Student: The target is the molecular chaperone DnaJ from Puniceicoccales.

Target sequence: MKKSQIFQTKVDEQPDNSLFRFSLGQALHEEGAASESIPHLQHCADSREDWMLPRILLGKALLQAGRPSEAKPILEKALNLAVEQHHDDPAGELRALIADL

Starting binder: QSISAADAYLTILNIIFEEYPEHEELREVYEEMYRRYEEVVKRGASDRDVLNALERYIWRFLKLVERVRRQ

In silico complex, binder last:
């Protein structure tokens, strides 16, 4: 059984649980189905303004879905959060990713 | 009812870690993150500060899982 199927069941039981939404989005990314993660990661981003990691995954999922104009502002917000929160390694990756857009 | 972001990250890591119970490097990162969590909570840090402290460990853990799965 795929991890996404396990987390999908948990999301179906508790649709507003941001933990299960993030877990589902992360699992879909790993399974090569990143575009399917978009609504779940958007839920996470909407739930907390200061949550960096779902924004990184959301931006990447949008790039994989061929939606770079939507991805760019999300990745830029994630970079601002990484810098403000002193996450040097994610900030470096985000700078490189944004430079290629 | 919301679960704190810290509890969310720990739950995710537990589920992923159960797939690689014998992988020493993953165990070390997992245990280090648990120690950091306890340290930050004992200080009475805000939810934002707890989230920020744990996100670098989550990042490192997920990058390590990517590497392990490629092998």
């Amino acid at each position: 059984m795929k991890k996404s199927q396990i987390f999908q069941t948990k999301v179906d039981e508790q649709p507003d649980n941001s933990l299960f939404r993030f877990s589902l989005g992360q699992a879909l990314h790993e399974e090569g189905a990143a575009s399917e993660s978009i609504p779940h990661l958007q839920h996470c981003a909407d739930s907390r303004e200061d949550w960096m990691l779902p924004r990184i995954l959301l931006g990447k999922a949008l790039l994989q879905a061929g939606r770079p104009s939507e991805a760019k502002p999300i990745l830029e917000k994630a970079l601002n959060l990484a810098v403000e929160q002193h996450h040097d390694d994610p900030a470096g990756e985000l700078r490189a990713l944004i430079a290629d857009l | 009812q919301s679960i704190s972001a810290a509890d969310a990250y720990l739950t995710i890591l537990n589920i992923i870690f159960e797939e690689y119970p014998e992988h020493e490097e993953l165990r070390e990162v997992y245990e280090e993150m648990y120690r950091r969590y306890e340290e930050v909570v004992k200080r009475g840090a805000s939810d934002r500060d707890v989230l920020n402290a744990l996100e670098r460990y989550i990042w490192r853990f997920l990058k390590l899982v990517e590497r392990v799965r490629r092998q």

All structures and effects on binding here are computed predictions, not measurements.

The first round makes Ile12→Val and Arg56→Lys in the binder. Ile12 lies against target Phe22 and Ser23, and Arg56 hydrogen-bonds to the backbone of target His86. What happens?

Tutor: Predicted affinity decreases, so the starting binder remains the reference, the best design so far. The variant has no reliable pose, so contacts cannot tell us which substitution matters.

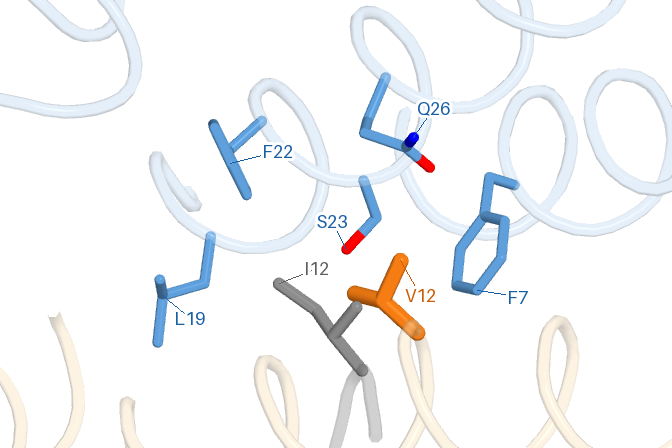
Ile12→Val near target Phe22 and Ser23, with the old side chain gray, the new one orange and target residues blue. Only one of the repeated predictions is pictured each time, with dashes for its possible hydrogen bonds; the text counts only contacts that most of the models share.

Student: What about Leu62→Arg? The leucine rests on target Gln26.

Tutor: It ranks lower, and its placement is uncertain. One possibility is that a positive charge sits poorly near target Lys60.

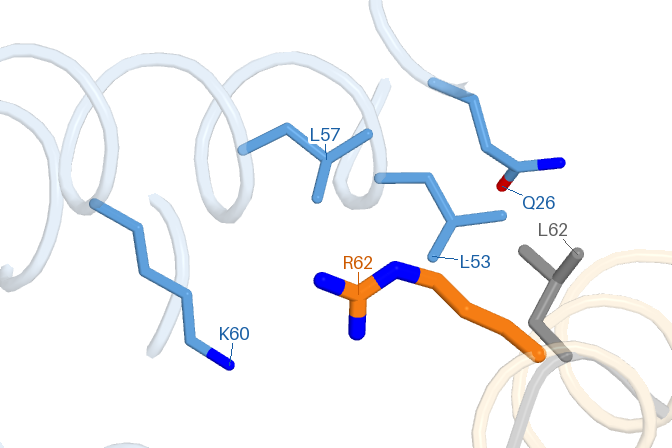
Leu62→Arg with target Gln26, Leu53, Leu57 and Lys60.

Student: Next come Arg56→Val and Trp59→Asn. Arg56 bonds to the target's His86 backbone, while Trp59 covers target Leu53, Ile56, Pro90 and Glu93.

Tutor: Predicted affinity falls sharply, with no dependable pose. Taking a large ring off a mostly nonpolar patch is a plausible cause, though losing the arginine may contribute.

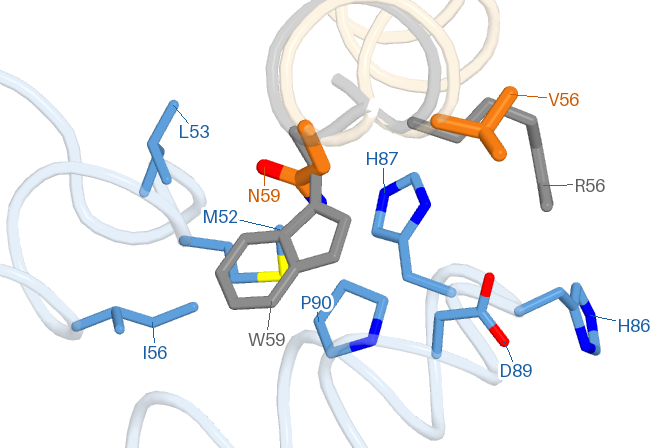
Trp59→Asn and Arg56→Val, overlaid on the reference pose, with target Leu53, Ile56, His86 and Pro90.

Student: And Leu51→Phe, Ile58→Val and Trp59→Tyr? Leu51 touches target Trp51, Ile58 touches target Leu53, and Trp59 covers that same patch.

Tutor: The modelled interaction gets stronger, and all three enter the reference. Phe51 reaches target Arg48 as well as Trp51, and Val58 keeps target Leu53. Tyr59 lies against target Leu53, Ile56, Asp89 and Pro90 and hydrogen-bonds to Glu93. Binder Tyr9 also gains target Leu19. A ring with a hydroxyl may suit a nonpolar patch with an acidic rim, but this round cannot divide the credit.

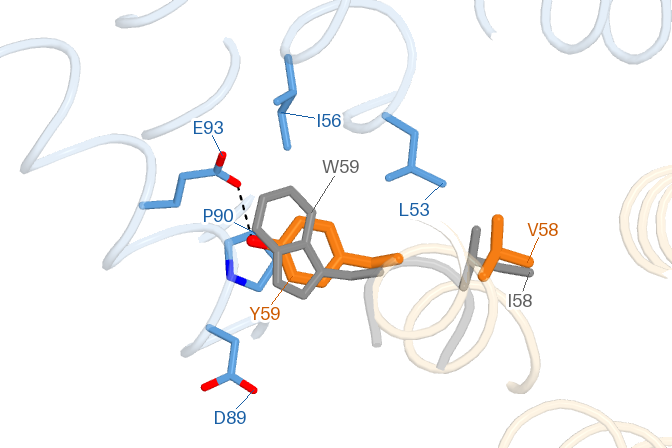
Trp59→Tyr and Ile58→Val with target Leu53, Ile56, Asp89, Pro90 and Glu93.

Student: Now Ile12→Tyr, Ile15→Leu and Arg69→Gln. Ile12 currently meets target Phe7, Leu19 and Ser23; Ile15 meets target Lys3, Ile6, Phe7 and Lys10; Arg69 forms a salt bridge with target Glu30.

Tutor: This comes out behind in the prediction. Tyr12 hydrogen-bonds to target Glu30 but leaves Leu19, Leu15 loses target Lys10, and Gln69 only grazes target Glu30. The new bond may not repay the lost salt bridge and altered packing.

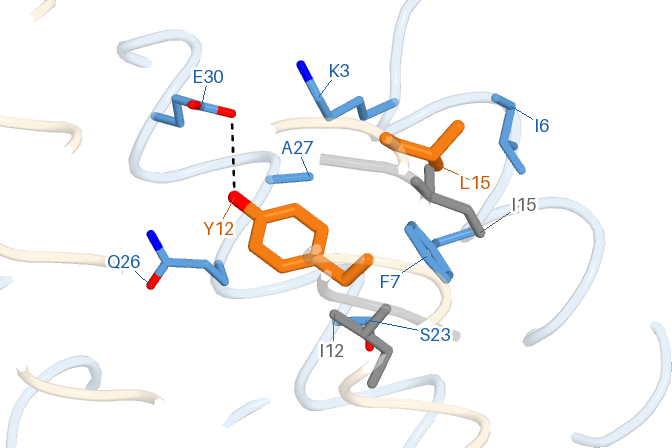
Ile12→Tyr and Ile15→Leu with target Lys3, Phe7, Ser23 and Glu30.

Student: What of Ile12→Val, Arg48→Ser and Tyr59→Trp? Ile12 has those same three partners, binder Arg48 has no consistent contact, and Tyr59 bonds to target Glu93.

Tutor: Predicted affinity falls. Val12 touches target Phe22 and Ser23, giving up Phe7 and Leu19, and Ser48 has no stable partner. Trp59 covers its patch without the hydrogen bond. Either loss could matter, even though binder Asn52 gains a bond to target His87.

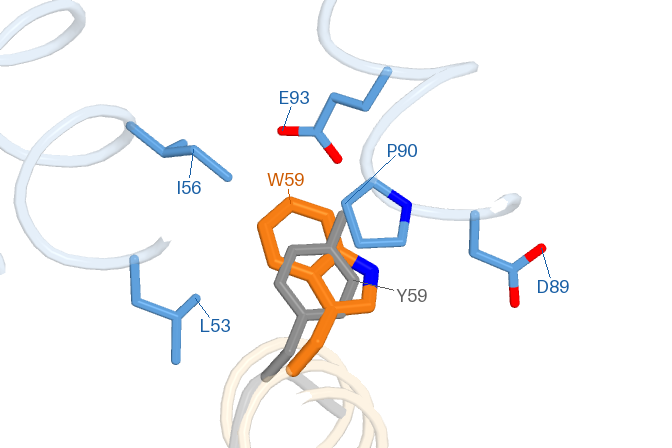
Tyr59→Trp with target Leu53, Ile56, Pro90 and Glu93.

Student: Suppose Tyr59→Trp, at that same patch, comes with Glu19→Gln. Glu19 forms a salt bridge with target Lys3.

Tutor: The modelled interaction gets weaker. Gln19 touches target Lys3 without pairing charges, Trp59 again lacks the bond to target Glu93, and binder Arg69 loses its bridge to target Glu30. Both rounds suggest a preference for tyrosine, though neither isolates it.

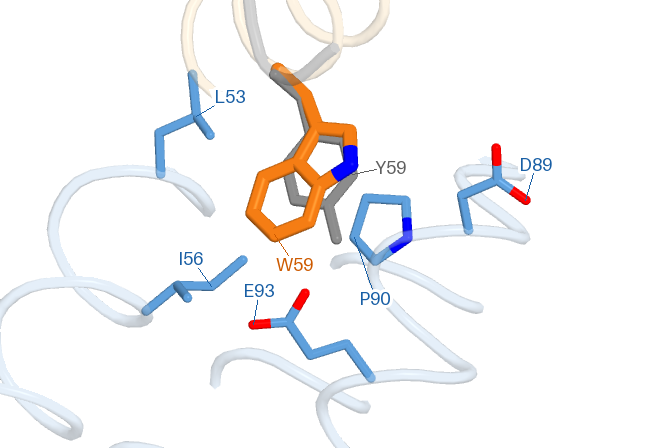
Tyr59→Trp beside target Leu53, Asp89, Pro90 and Glu93.

Student: And Ile12→Val alone, where isoleucine contacts target Phe7, Leu19 and Ser23?

Tutor: That ranks lower. Of those target residues, valine keeps only Ser23. Isoleucine's extra carbon probably supplies the reach needed for the nonpolar ones.

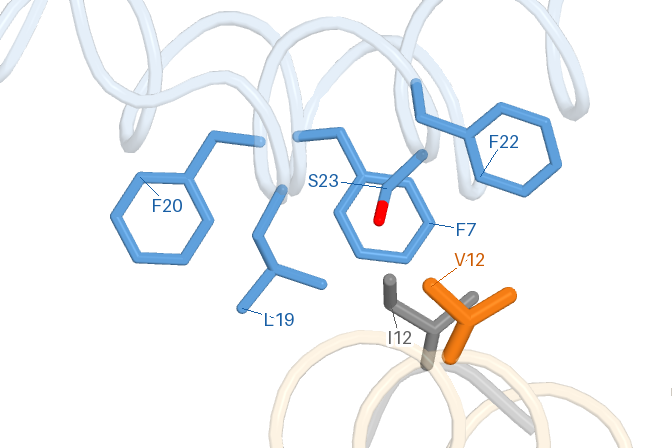
Ile12→Val with target Phe7, Leu19, Phe20, Phe22 and Ser23.

Student: The next round pairs Glu55→Asp with Lys63→Ala. Glu55 lies against target Met52 and Leu53. Lys63 bridges to target Glu93 but also sits near target Lys60.

Tutor: Predicted affinity rises, and both are carried forward. Asp55 contacts target Leu53 and His87, while Ala63 has no lasting contact. Binder Asp47 gains a salt bridge to target Arg48, and binder Phe51 reaches target Asp50. The shorter acid may fit better, or relief of repulsion between the lysines may outweigh the lost bridge.

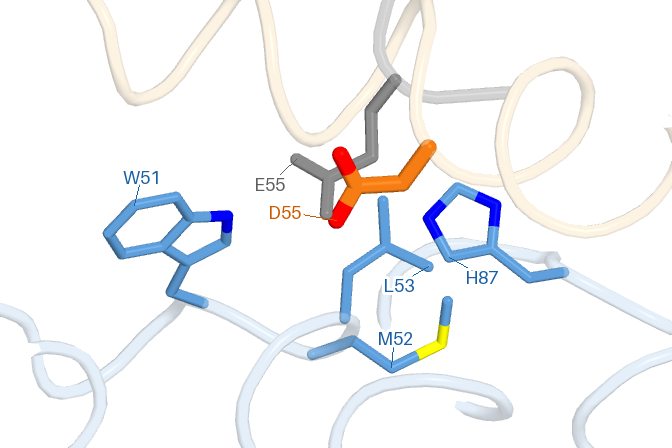
Glu55→Asp with target Trp51, Met52, Leu53 and His87.

Student: What does Asp55→Leu do at that spot beside target Leu53 and His87?

Tutor: Predicted affinity decreases steeply, and no trustworthy pose emerges. Leucine is somewhat bulkier and its side chain cannot hydrogen-bond, so the site may need a small polar group.

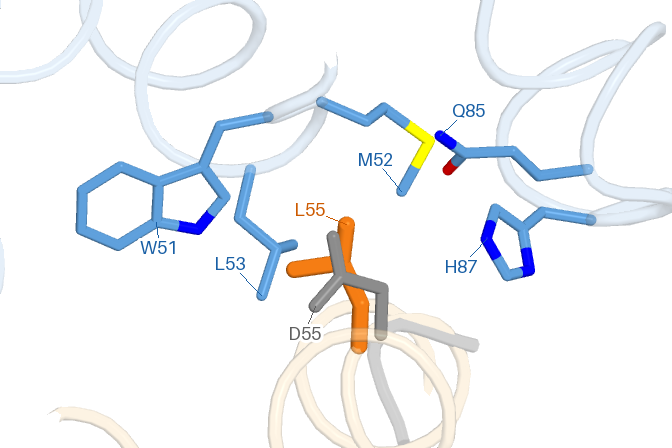
Asp55→Leu, overlaid on the reference pose, with target Trp51, Leu53 and His87.

Student: How about Asn52→Asp and Arg56→Phe? Asn52 hydrogen-bonds to target Gln85, and Arg56 to that residue's backbone and to target His87.

Tutor: The pair ranks far lower and cannot be placed with confidence. Both substitutions remove hydrogen-bond donors, which might explain it, but their effects are not separated.

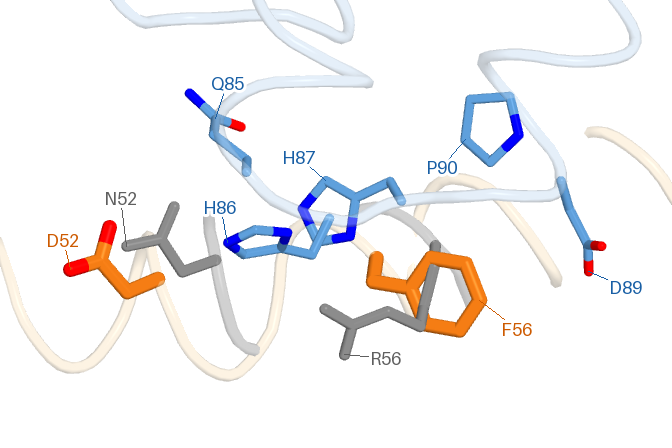
Arg56→Phe and Asn52→Asp with target Gln85, His86 and His87.

Student: Then Gln1→Ser and Ala8→Glu? Gln1 has no regular partner, and Ala8 sits against target Leu19.

Tutor: The modelled interaction gets much weaker. Ser1 stays unengaged, while Glu8 presses against target Leu19 and Phe20, and binder Asp47 loses its salt bridge. Placing a charge on that greasy surface is the likelier cause, since it must give up favorable contact with water.

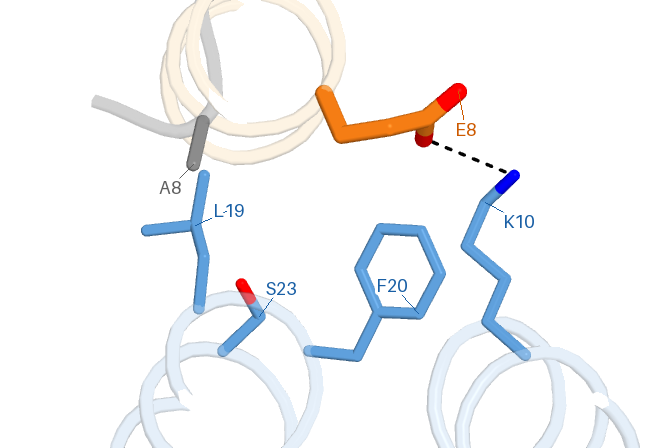
Ala8→Glu with target Lys10, Leu19, Phe20 and Ser23.

Student: Next are Gln1→Asn, Ile12→Gln and Asp55→Glu. Gln1 is free, Ile12 now touches target Phe22 and Ser23, and Asp55 touches target Leu53 and His87.

Tutor: They come out far behind in the prediction. Asn1 remains free, Gln12 hydrogen-bonds to target Ser23 and Gln26, and Glu55 to the backbone of target Met52 and Leu53. Binder Asp47 loses its bridge. The added bonds may not cover the cost of burying polar groups.

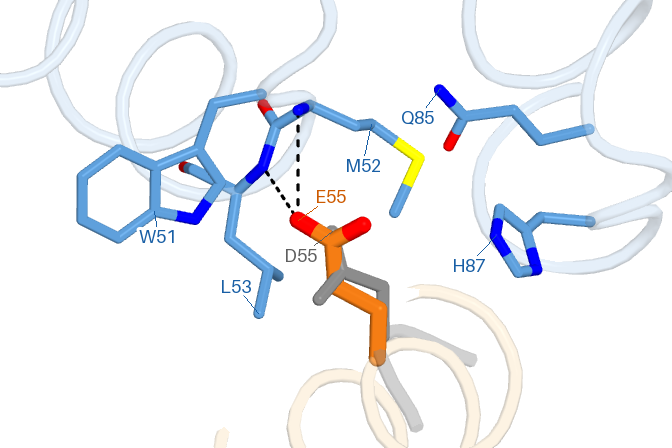
Asp55→Glu with target Trp51, Met52, Leu53 and His87.

Student: What if Ile12→Val, beside target Phe22 and Ser23, accompanies Tyr59→Ala? Tyr59 contacts target Ile56, Asp89 and Pro90 and bonds to Glu93.

Tutor: Predicted affinity falls a long way, leaving the pose unclear. As with asparagine at binder position 59, losing the ring is probably costly, although Val12 is also unfavorable alone in an earlier reference.

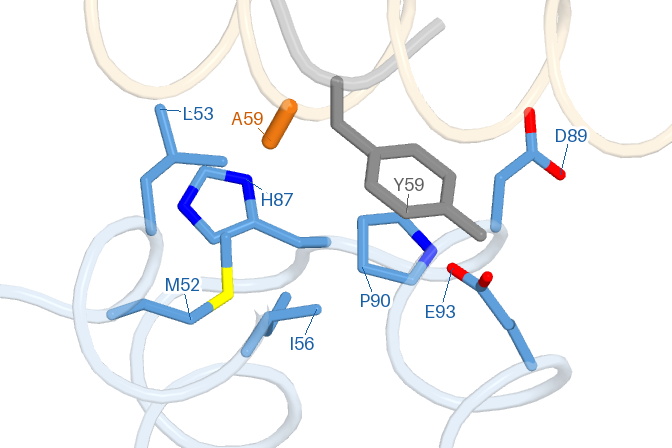
Tyr59→Ala with target Leu53, Ile56, Pro90 and Glu93.

Student: And Asp55→Tyr with Glu66→Phe? Asp55 adjoins target Leu53 and His87, while Glu66 only brushes target Lys60.

Tutor: This ranks much lower, without a credible pose. Tyrosine may be too bulky for the aspartate's site, but Phe66 could share the responsibility.

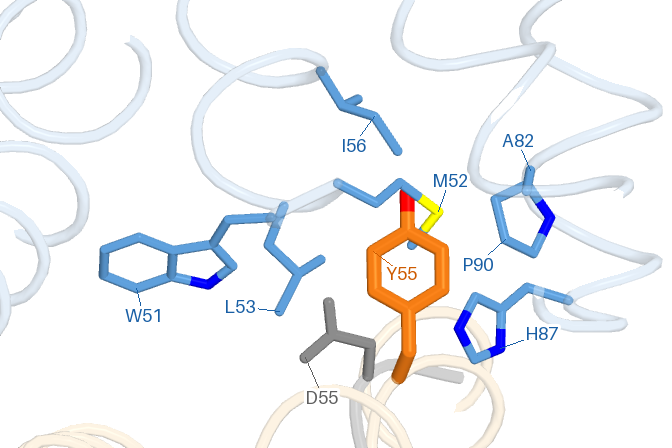
Asp55→Tyr, overlaid on the reference pose, with target Trp51, Leu53, Ile56 and His87.

Student: Now Asn52→Phe and Val65→Ala. Asn52 hydrogen-bonds to target Gln85, and Val65 makes no sustained contact.

Tutor: Predicted affinity increases, and both join the reference. Phe52 lies against target Gln85, and Ala65 stays clear. Binder Arg56 gains a bond to the target's His86 backbone, though binder Asp47 loses its bridge. Neither that bridge nor the asparagine's bond seems essential, and ring packing may compensate, but the two substitutions are not tested apart.

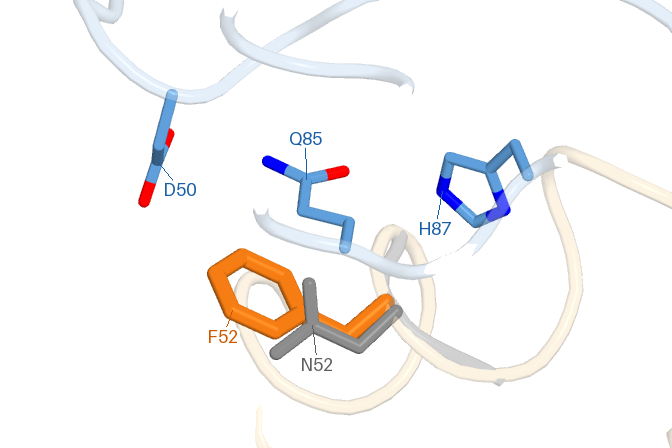
Asn52→Phe with target Asp50, Gln85 and His87.

Student: What about Ile16→Met? The isoleucine just skims target Lys3, Gln26 and Glu30.

Tutor: It comes out ahead in the prediction and becomes the reference. Met16 only grazes target Lys3 and Phe7, so its own contacts do not explain the gain. The pose shifts: binder Ile3 leaves target Leu19 and makes a backbone hydrogen bond to target Gln14, binder Ala8 gains target Phe20, and binder Tyr9 loses target Phe22. The benefit may come from this reseating.

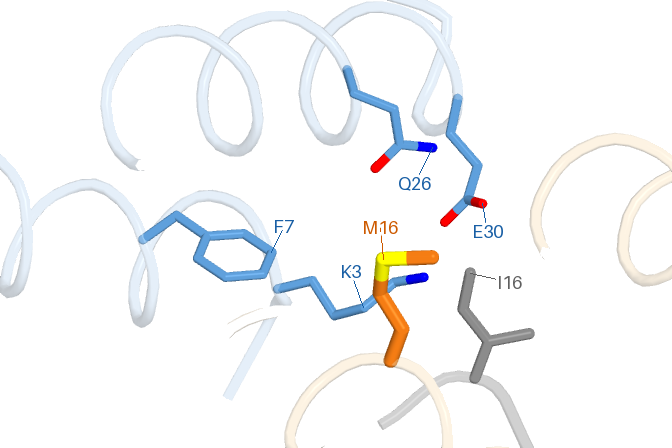
Ile16→Met with target Lys3, Phe7, Gln26 and Glu30.

Student: And Arg48→Ser with Asp55→Glu? In this pose, binder Arg48 forms a salt bridge with target Asp50, and Asp55 hydrogen-bonds to target Trp51.

Tutor: The modelled interaction gets far weaker. Ser48 hydrogen-bonds to target Arg48, Glu55 bonds to the backbone of target Met52 and Leu53, and binder Ile3 loses its bond to target Gln14. The missing salt bridge, the longer acid or both may be responsible.

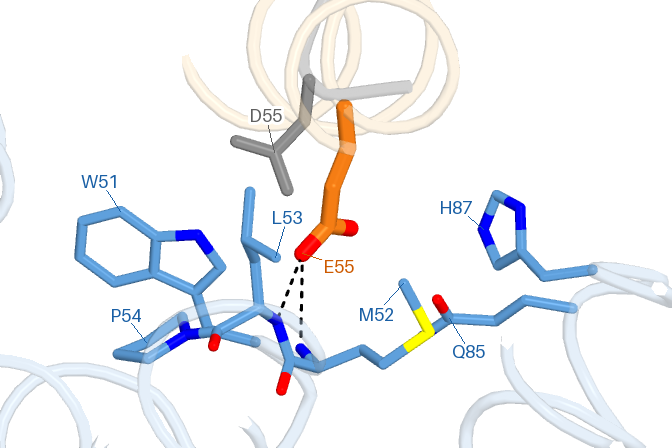
Asp55→Glu among target Trp51, Met52, Leu53, Pro54 and His87.

Student: Which design is best overall?

Tutor: The one carrying Ile16→Met, Leu51→Phe, Asn52→Phe, Glu55→Asp, Ile58→Val, Trp59→Tyr, Lys63→Ala and Val65→Ala. It ranks far higher than the start, with a confidently predicted interface.

Its sequence: QSISAADAYLTILNIMFEEYPEHEELREVYEEMYRRYEEVVKRGASDRDVFFALDRYVYRFLALAERVRRQ

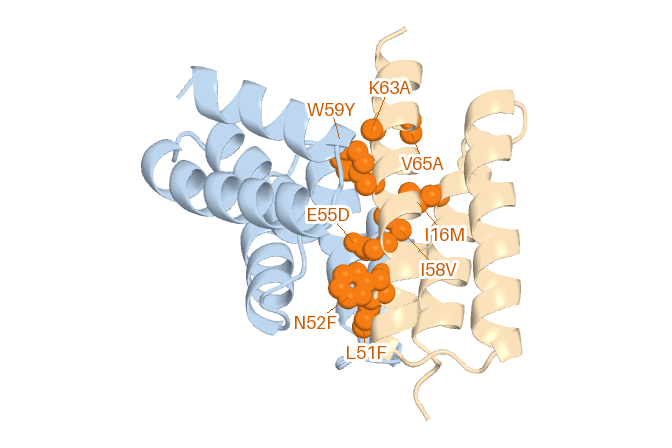
The whole final complex, with the target pale blue, the binder pale orange and side chains that differ from the start as orange spheres.

Student: So what does this target want from a binder?

Tutor: On the binder's first helix, the predictions favor a nonpolar face: small Ala8 against target Leu19 and Phe20, Ile12 reaching those and Phe7, and Ile15 against target Ile6 and Phe7. Methionine is preferred to isoleucine at binder position 16, perhaps indirectly.

On the third helix, they favor Tyr59, covering target Leu53, Ile56 and Pro90 while bonding to Glu93, and short, polar Asp55 by target Trp51. Binder Phe51, Phe52, Arg56 and Val58 meet target Arg48, Gln85, His87 and Leu53 respectively, though none is tested alone. Salt bridges link binder Glu19, Arg48 and Arg69 to target Lys3, Asp50 and Glu30.

In the binder, the predictions most directly disfavor valine at 12, leucine at 55 and arginine at 62. Combined substitutions also argue against a charge at 8, losing the ring at 59, larger residues at 55 and replacing Arg56. Several variants gain hydrogen bonds and still rank lower, so each new bond has to be weighed against the packing and charge pairs it displaces.